Student: The site features a tryptophan on a loop of the target, a leucine-rich repeat domain-containing protein from Collinsella sp. An271. The binder is a nanobody, numbered sequentially rather than by an antibody scheme.

Target: MHPASSITSLDLSGCPALVSLDCSGNLIESLDLSGLPALERLDCWDNLIESLDVSACPSLWQLYCQGNRIADLTALREWLAQDGRLGAVEPQLAGEGEIEI

Starting nanobody: QVQLQESGGGLVQAGGSLRLSCVASGRTFSIDRIVWFRQAPGKERKFVAAIHGDVTLYAESVKGRFTISRDNAKNTVHLQMNSLKPEDTAVYYCHSFDRETREGYWGKGTQVTVSS

Predicted complex (target, then binder):
């Protein structure tokens, strides 16, 4: 059963102790992770996020952000390539010149 | 297996209207989240409009002209496109994820051509 409604934004400013966040499957356009130093797991796949900066989350080890609109994946690919990291940053739904059928 | 199928494209003059449909086939479950994209020849694929539950979202370039809606009884999402401009010419695709499998599904696209 899906939630009765979706969200387009999250205010995380009061949650510095947050360890795990699953906001996947919404219509979020941006996600501000500043001030979440304890965050270890983030599932934000299947949204409409245009950029995602995980540099404020030094404890992060799990990240699923596929199915968004993130155009520049350079930093996220480097993040995922480090030892002990788990997740997916591809595919994204924007910026490519082809559609596979 | 789920397949998405767009329909309703065609050729219209500027100022005209079209109504696109995105329907799921091959399964009995409802499509809860549908995002429309469009791609003009030689251009990047661009976001157009999205619906999930009761929430809708539109690209700035189509606000006030396009309306997305869902007909749960027919497992269909519609994109009503009014006041069409030549700049709206593109192949229009619908997309969704299956949350259980985390697999994405694209339709094959429907061509919209707006002439002056």
């Amino acid at each position: 059963m899906h939630p009765a409604s979706s969200i387009t934004s999250l205010d995380l400013s009061g949650c510095p102790a947050l360890v795990s966040l699953d906001c996947s499957g919404n219509l979020i356009e941006s996600l501000d992770l500043s001030g979440l130093p304890a965050l270890e797991r983030l599932d934000c796949w299947d949204n409409l996020i245009e950029s995602l900066d995980v540099s404020a989350c030094p404890s992060l080890w799990q990240l699923y952000c596929q199915g968004n609109r993130i155009a520049d994946l350079t930093a996220l690919r480097e993040w995922l390539a480090q030892d002990g990291r788990l997740g997916a940053v591809e595919p994204q739904l924007a910026g490519e010149g082809e559609i596979e059928i | 297996q789920v397949q998405l199928q767009e329909s309703g494209g065609g050729l219209v003059q500027a100022g005209g209207s079209l109504r696109l449909s995105c329907v799921a086939s091959g399964r009995t479950f409802s499509i809860d989240r549908i995002v429309w994209f469009r791609q003009a020849p030689g251009k990047e694929r661009k976001f157009v409009a999205a619906i999930h539950g009761d929430v809708t979202l539109y690209a700035e370039s189509v606000k006030g002209r396009f309306t997305i809606s869902r007909d749960n009884a027919k497992n269909t999402v519609h994109l009503q496109m009014n006041s069409l401009k030549p700049e709206d010419t593109a192949v229009y695709y619908c997309h969704s994820f299956d949350r259980e499998t985390r697999e994405g599904y694209w339709g094959k696209g429907t061509q919209v051509t707006v002439s002056s």

Tutor: That is the target's Trp45, next to its Asp46. All structures and binding changes here are computed, not measured. Each mutant alters the nanobody and is compared with the reference, the best design so far.

Student: Asp54 in CDR2 has no steady target contact. Would I regret ordering glutamate in its place?

Tutor: Not really; predicted binding is about the same. The mutant's pose is uncertain, and the reference stays.

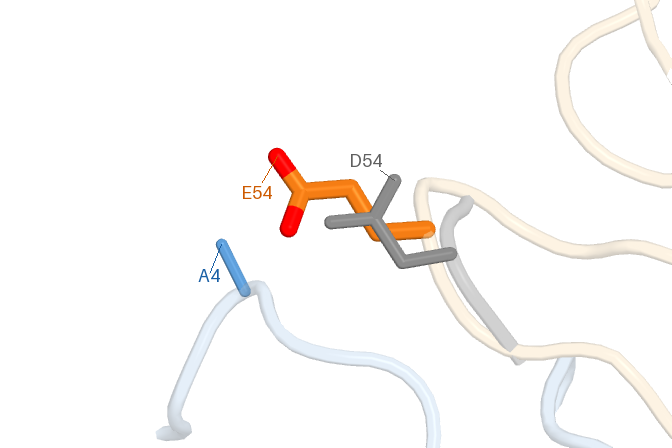
Glutamate in place of Asp54 near target Ala4, with the old side chain gray, the new one orange and the target blue. These views use one predicted model apiece and draw its polar contacts as dashes; a bond that most other predictions lack is treated as absent in the text.

Student: Phe97 in CDR3 rests against target Trp45, Asp46, Gly67 and Leu93. Is leucine there predicted to bind better?

Tutor: No, worse, and no reliable pose emerges. Leucine probably covers this patch less well than a flat ring.

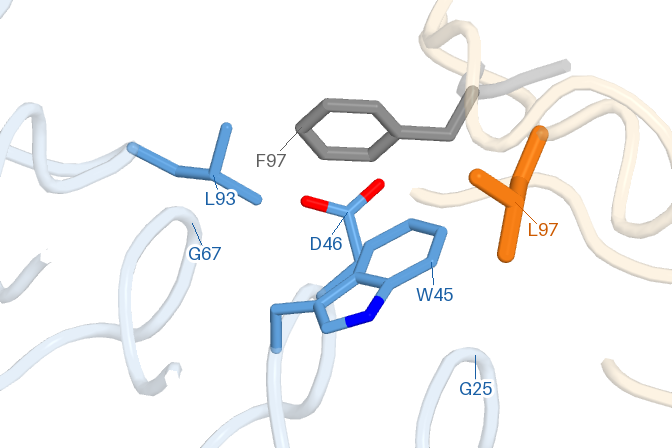
Leucine in place of Phe97, with target Trp45, Asp46, Gly67 and Leu93.

Student: Asp32 in CDR1 makes no lasting contact. Is valine tolerated in its place?

Tutor: Yes, with predicted affinity about level, so the reference stands. Valine also stays off the target, though the binder's Arg33 now meets target Leu27.

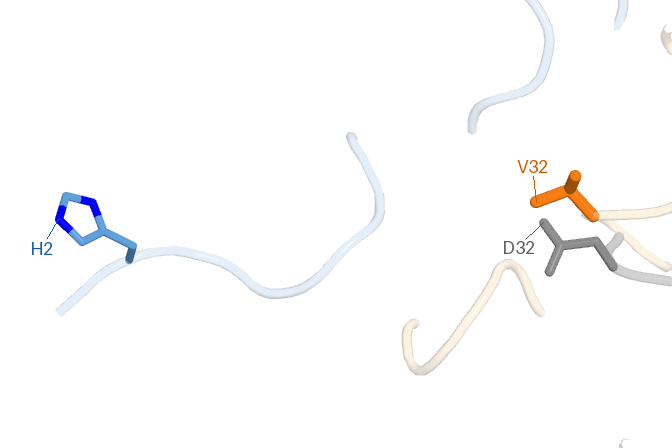
Valine in place of Asp32, near target His2.

Student: Arg99 in CDR3 hydrogen-bonds to target Ser24 and lies against Trp45. How does threonine there change affinity?

Tutor: Predicted affinity falls, and the pose is unresolved. Threonine is probably too short to reach both partners.

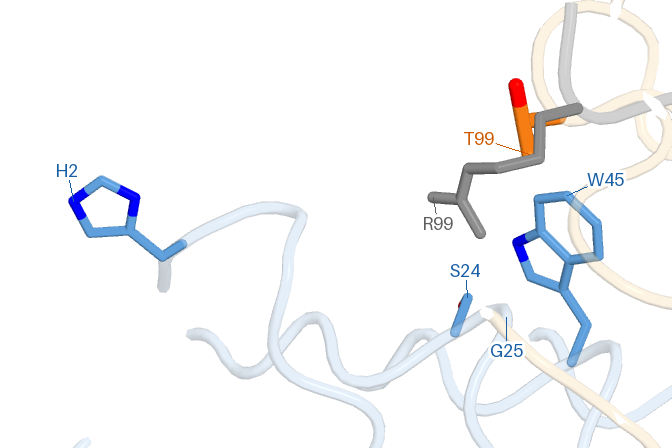
Threonine in place of Arg99, with target Ser24 and Trp45.

Student: His52 in CDR2 touches target Ser6 and Leu27 and hydrogen-bonds to the Gly25 backbone. Glycine in its place: keep, cut or indifferent?

Tutor: Keep; predicted binding improves, making this the reference. Gly52's backbone hydrogen-bonds to both the backbone and side chain of target Ser6. Removing the ring may let the loop settle closer.

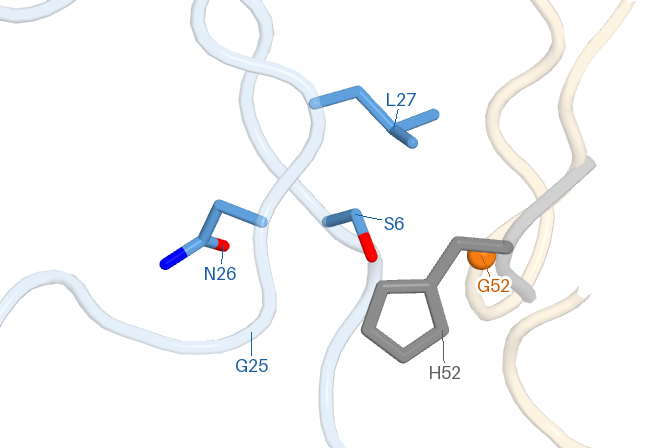
Glycine in place of His52, with target Ser6, Gly25 and Leu27.

Student: Phe97 now contacts target Trp45, Asp46, Gln66 and Gly67. What would tyrosine there do to engagement?

Tutor: Predicted engagement is far weaker, with no dependable pose, so phenylalanine stays. The added hydroxyl may not fit the interface as currently arranged.

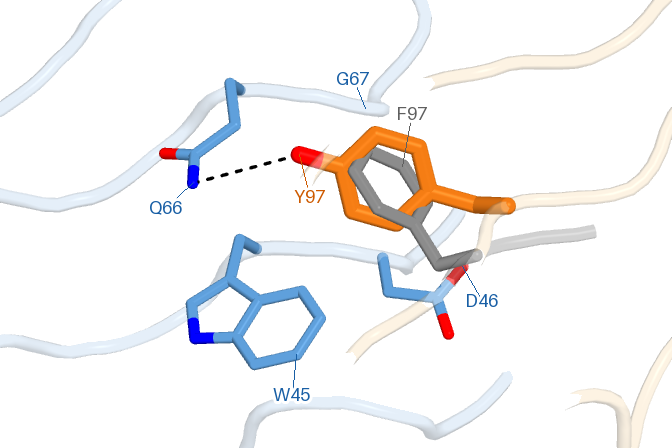
Tyrosine in place of Phe97, with target Trp45, Asp46, Gln66 and Gly67.

Student: Asp32 now grazes target Pro3. Would I regret tyrosine there?

Tutor: Not really; predicted binding hardly moves. The ring finds no steady partner, and aspartate stays.

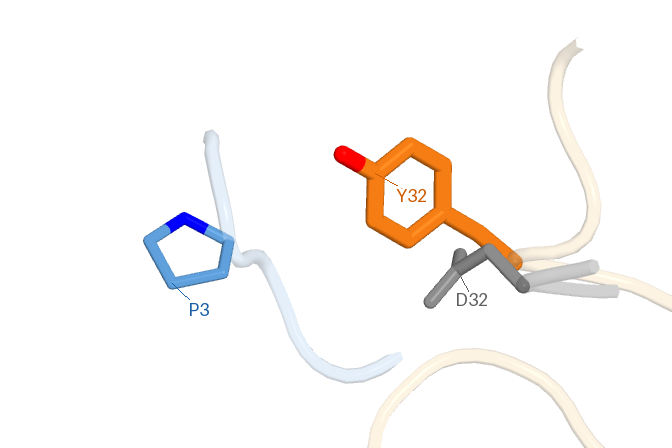
Tyrosine in place of Asp32, near target Pro3.

Student: Arg102 in CDR3 leans on target Trp45. Does aspartate in its place make a better binder?

Tutor: No, it is predicted to be far worse, without a trustworthy pose. It probably loses the tryptophan contact while bringing negative charge toward target Asp43.

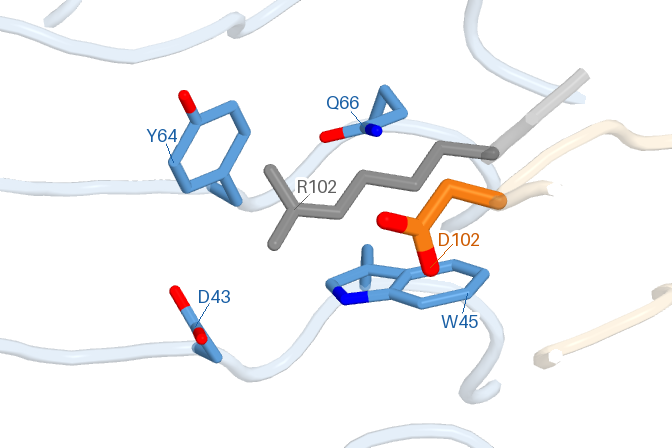
Aspartate in place of Arg102, laid onto the reference pose, with target Asp43 and Trp45.

Student: Back to Asp32, at the edge of target Pro3. Is glutamate tolerated?

Tutor: No, predicted affinity drops. Glutamate makes no steady contact, but neither do valine and tyrosine, so the contacts don't explain it.

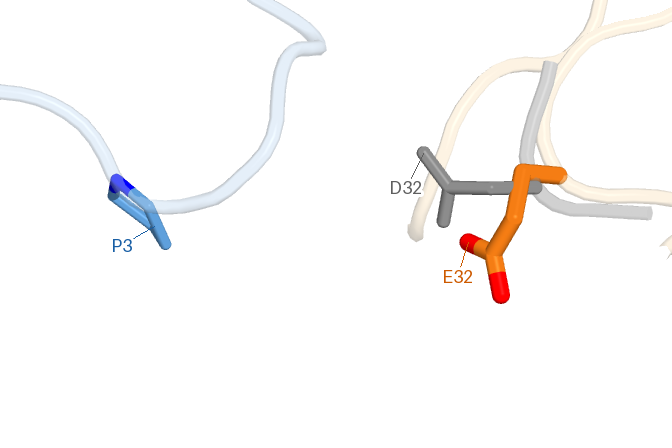
Glutamate in place of Asp32, near target Pro3.

Student: Arg33 in CDR1 forms a salt bridge with target Asp46, hydrogen-bonds to the Asn26 and Asp46 backbones, and touches Gly25 and Leu27. What happens with lysine in its place?

Tutor: Predicted affinity rises, and this becomes the reference. Lysine keeps those interactions except the one with Gly25. Its compact charged tip may fit among the backbone oxygens better than arginine's broad one.

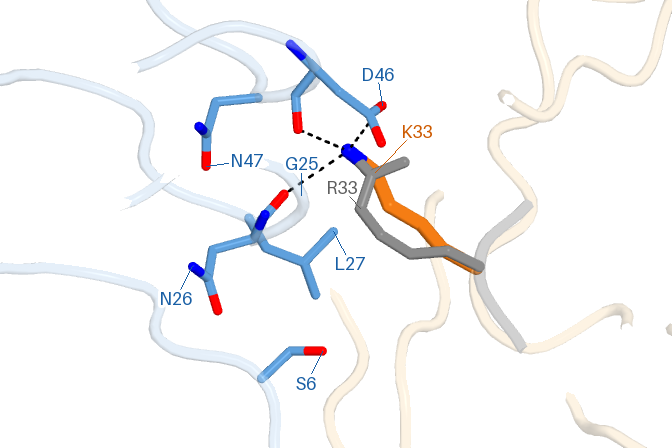
Lysine in place of Arg33, with target Gly25, Asn26, Leu27 and Asp46.

Student: What's your call on threonine in place of that Lys33, which engages target Asn26, Leu27 and Asp46?

Tutor: Cut; predicted binding is much worse, and the pose is uncertain. A short, neutral side chain cannot form the salt bridge, which likely matters here.

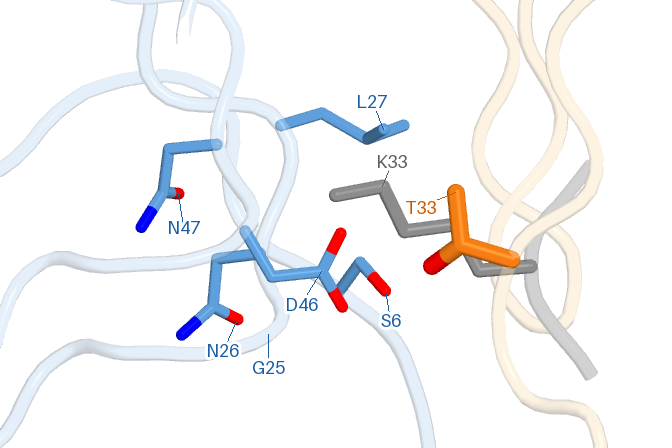
Threonine in place of Lys33, with target Asn26, Leu27 and Asp46.

Student: In this reference, Phe97 sits against target Trp45, Asp46 and Gly67. What do you predict for tyrosine in its place?

Tutor: Probably stronger engagement, so it becomes the reference. Tyrosine keeps the same partners, and the binder's Phe37 gains target Ala94. The only difference from the earlier tyrosine mutant is Lys33 replacing Arg33. Positions 33 and 97 both touch target Asp46, so lysine may make room for the hydroxyl, though the contacts don't establish that.

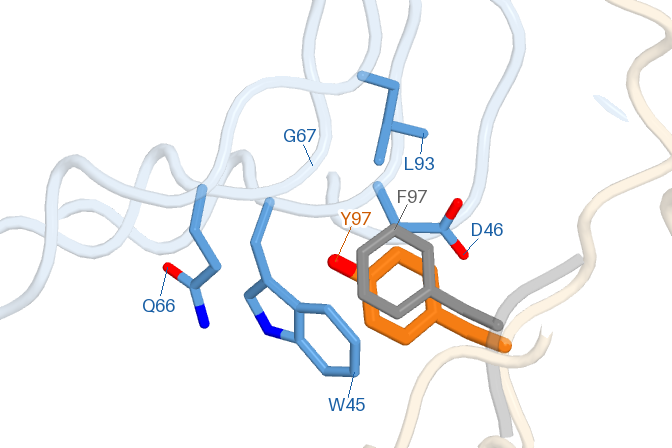
Tyrosine in place of Phe97, with target Trp45, Asp46 and Gly67.

Student: Arg99 still holds target Ser24 and Trp45, and now forms a salt bridge with Asp46. Would I regret glycine there?

Tutor: Probably; predicted binding falls sharply, with no reliable pose. As with threonine, the likely cause is losing arginine's reach and charge.

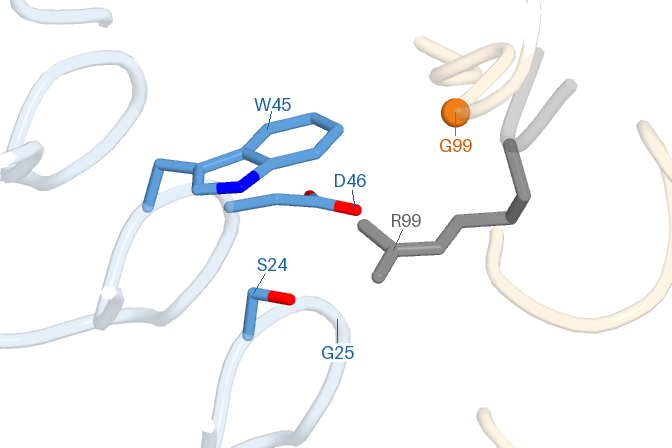
Glycine in place of Arg99, laid onto the reference pose, with target Ser24, Trp45 and Asp46.

Student: Leu57 in CDR2 touches target Glu29. Is valine there predicted to be the better binder?

Tutor: Yes, and it is the new reference. Valine contacts target Leu27 and Leu48 instead, plausibly better company for a hydrophobic side chain than a charged glutamate.

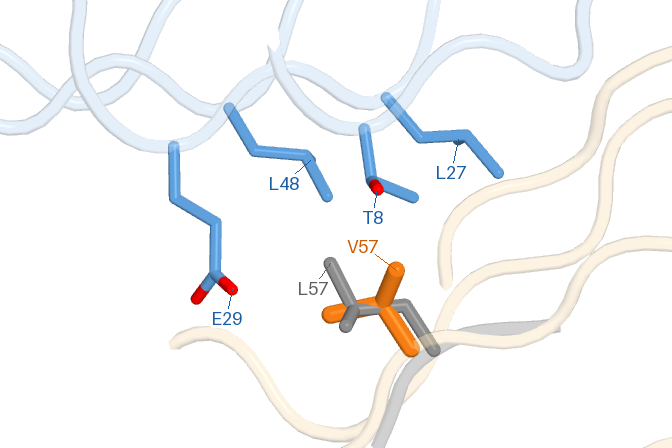
Valine in place of Leu57, with target Leu27, Glu29 and Leu48.

Student: Asp32 still only brushes target Pro3. Does this reference tolerate tyrosine there?

Tutor: Yes, predicted affinity is essentially unchanged, so aspartate remains. Tyrosine now lies against target Pro3 and Ala4 and hydrogen-bonds to Ser6, so added contacts need not bring a gain.

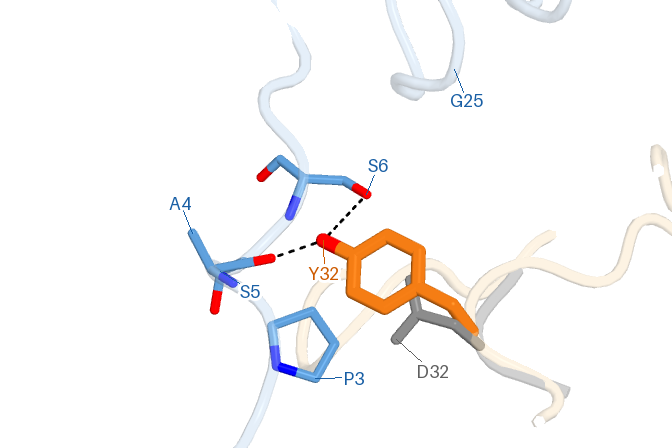
Tyrosine in place of Asp32, with target Pro3, Ala4 and Ser6.

Student: Phe29 in CDR1 has no steady target partner. How does aspartate in its place affect affinity?

Tutor: Predicted affinity holds steady, as does the reference. Aspartate finds no partner either, and the binder's Val35 loses target Leu48 at no apparent cost.

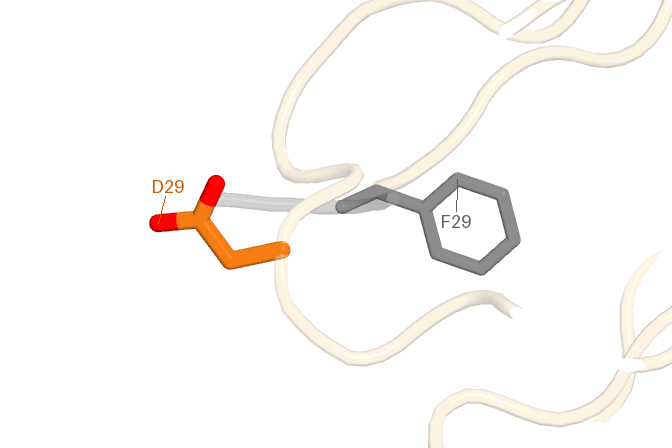
Aspartate in place of Phe29, with no target residue close enough to draw.

Student: Ser30 in CDR1 also lacks a lasting contact. Threonine in its place: keep, cut or indifferent?

Tutor: Indifferent; predicted binding is flat, probably because threonine doesn't engage the target either. Serine stays.

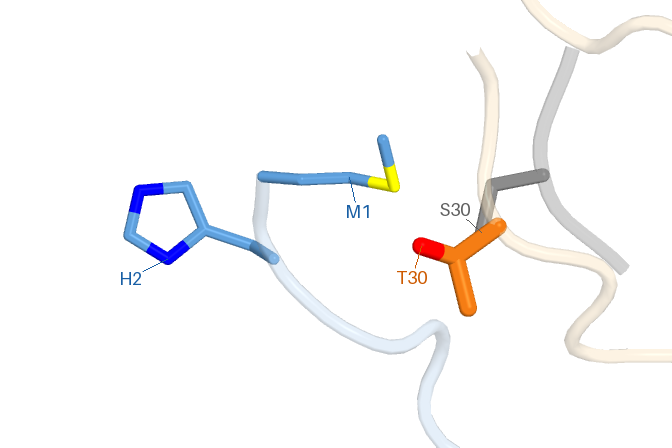
Threonine in place of Ser30, near target Met1 and His2.

Student: Ile51 in CDR2 skims target Leu27. What would threonine there do to engagement?

Tutor: Probably weaken it, so isoleucine stays. The faint contact persists and doesn't explain the loss; isoleucine may help support the nanobody's own loop.

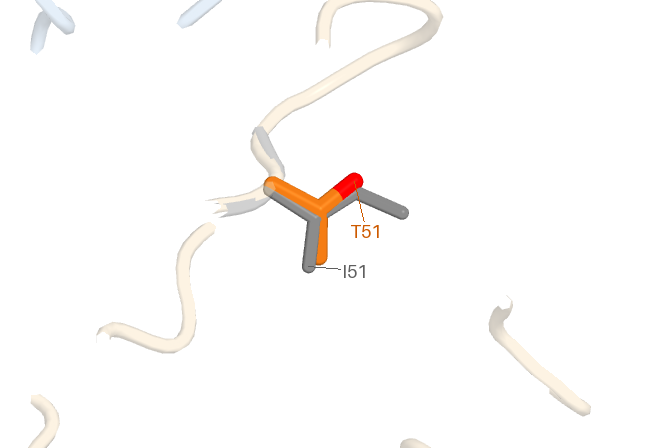
Threonine in place of Ile51, with no target residue close enough to draw.

Student: Which design is best overall?

Tutor: The one carrying Lys33, Gly52, Val57 and Tyr97. It is predicted to bind far better than the start, with a confidently modelled interface.

Final nanobody: QVQLQESGGGLVQAGGSLRLSCVASGRTFSIDKIVWFRQAPGKERKFVAAIGGDVTVYAESVKGRFTISRDNAKNTVHLQMNSLKPEDTAVYYCHSYDRETREGYWGKGTQVTVSS

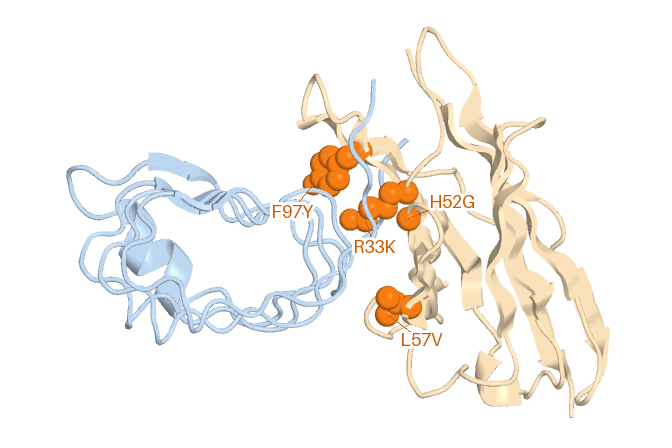
The final complex, with the target pale blue, the binder pale orange and side chains that differ from the start as orange spheres.

Student: So what does this target want from a binder?

Tutor: The predictions favor long, positive side chains around its Trp45 and Asp46. The binder's Lys33 and Arg99 both pair with target Asp46, while its Arg102 pairs with Asp43, and both arginines lie against the tryptophan. Binder position 97 favors an aromatic ring, with tyrosine preferred only alongside Lys33. In CDR2, glycine suits position 52, and valine at 57 meets the target's leucines.

The binder's Phe37, Arg45, Tyr93 and Trp106 also hold the target's tail around Leu93 and Ile99, though no mutant tests them. Binder positions 29, 30, 32 and 54 show no predicted gain. The predictions argue against short side chains at 33, 99 and 102, especially aspartate at 102, and against leucine at 97, glutamate at 32 and threonine at 51.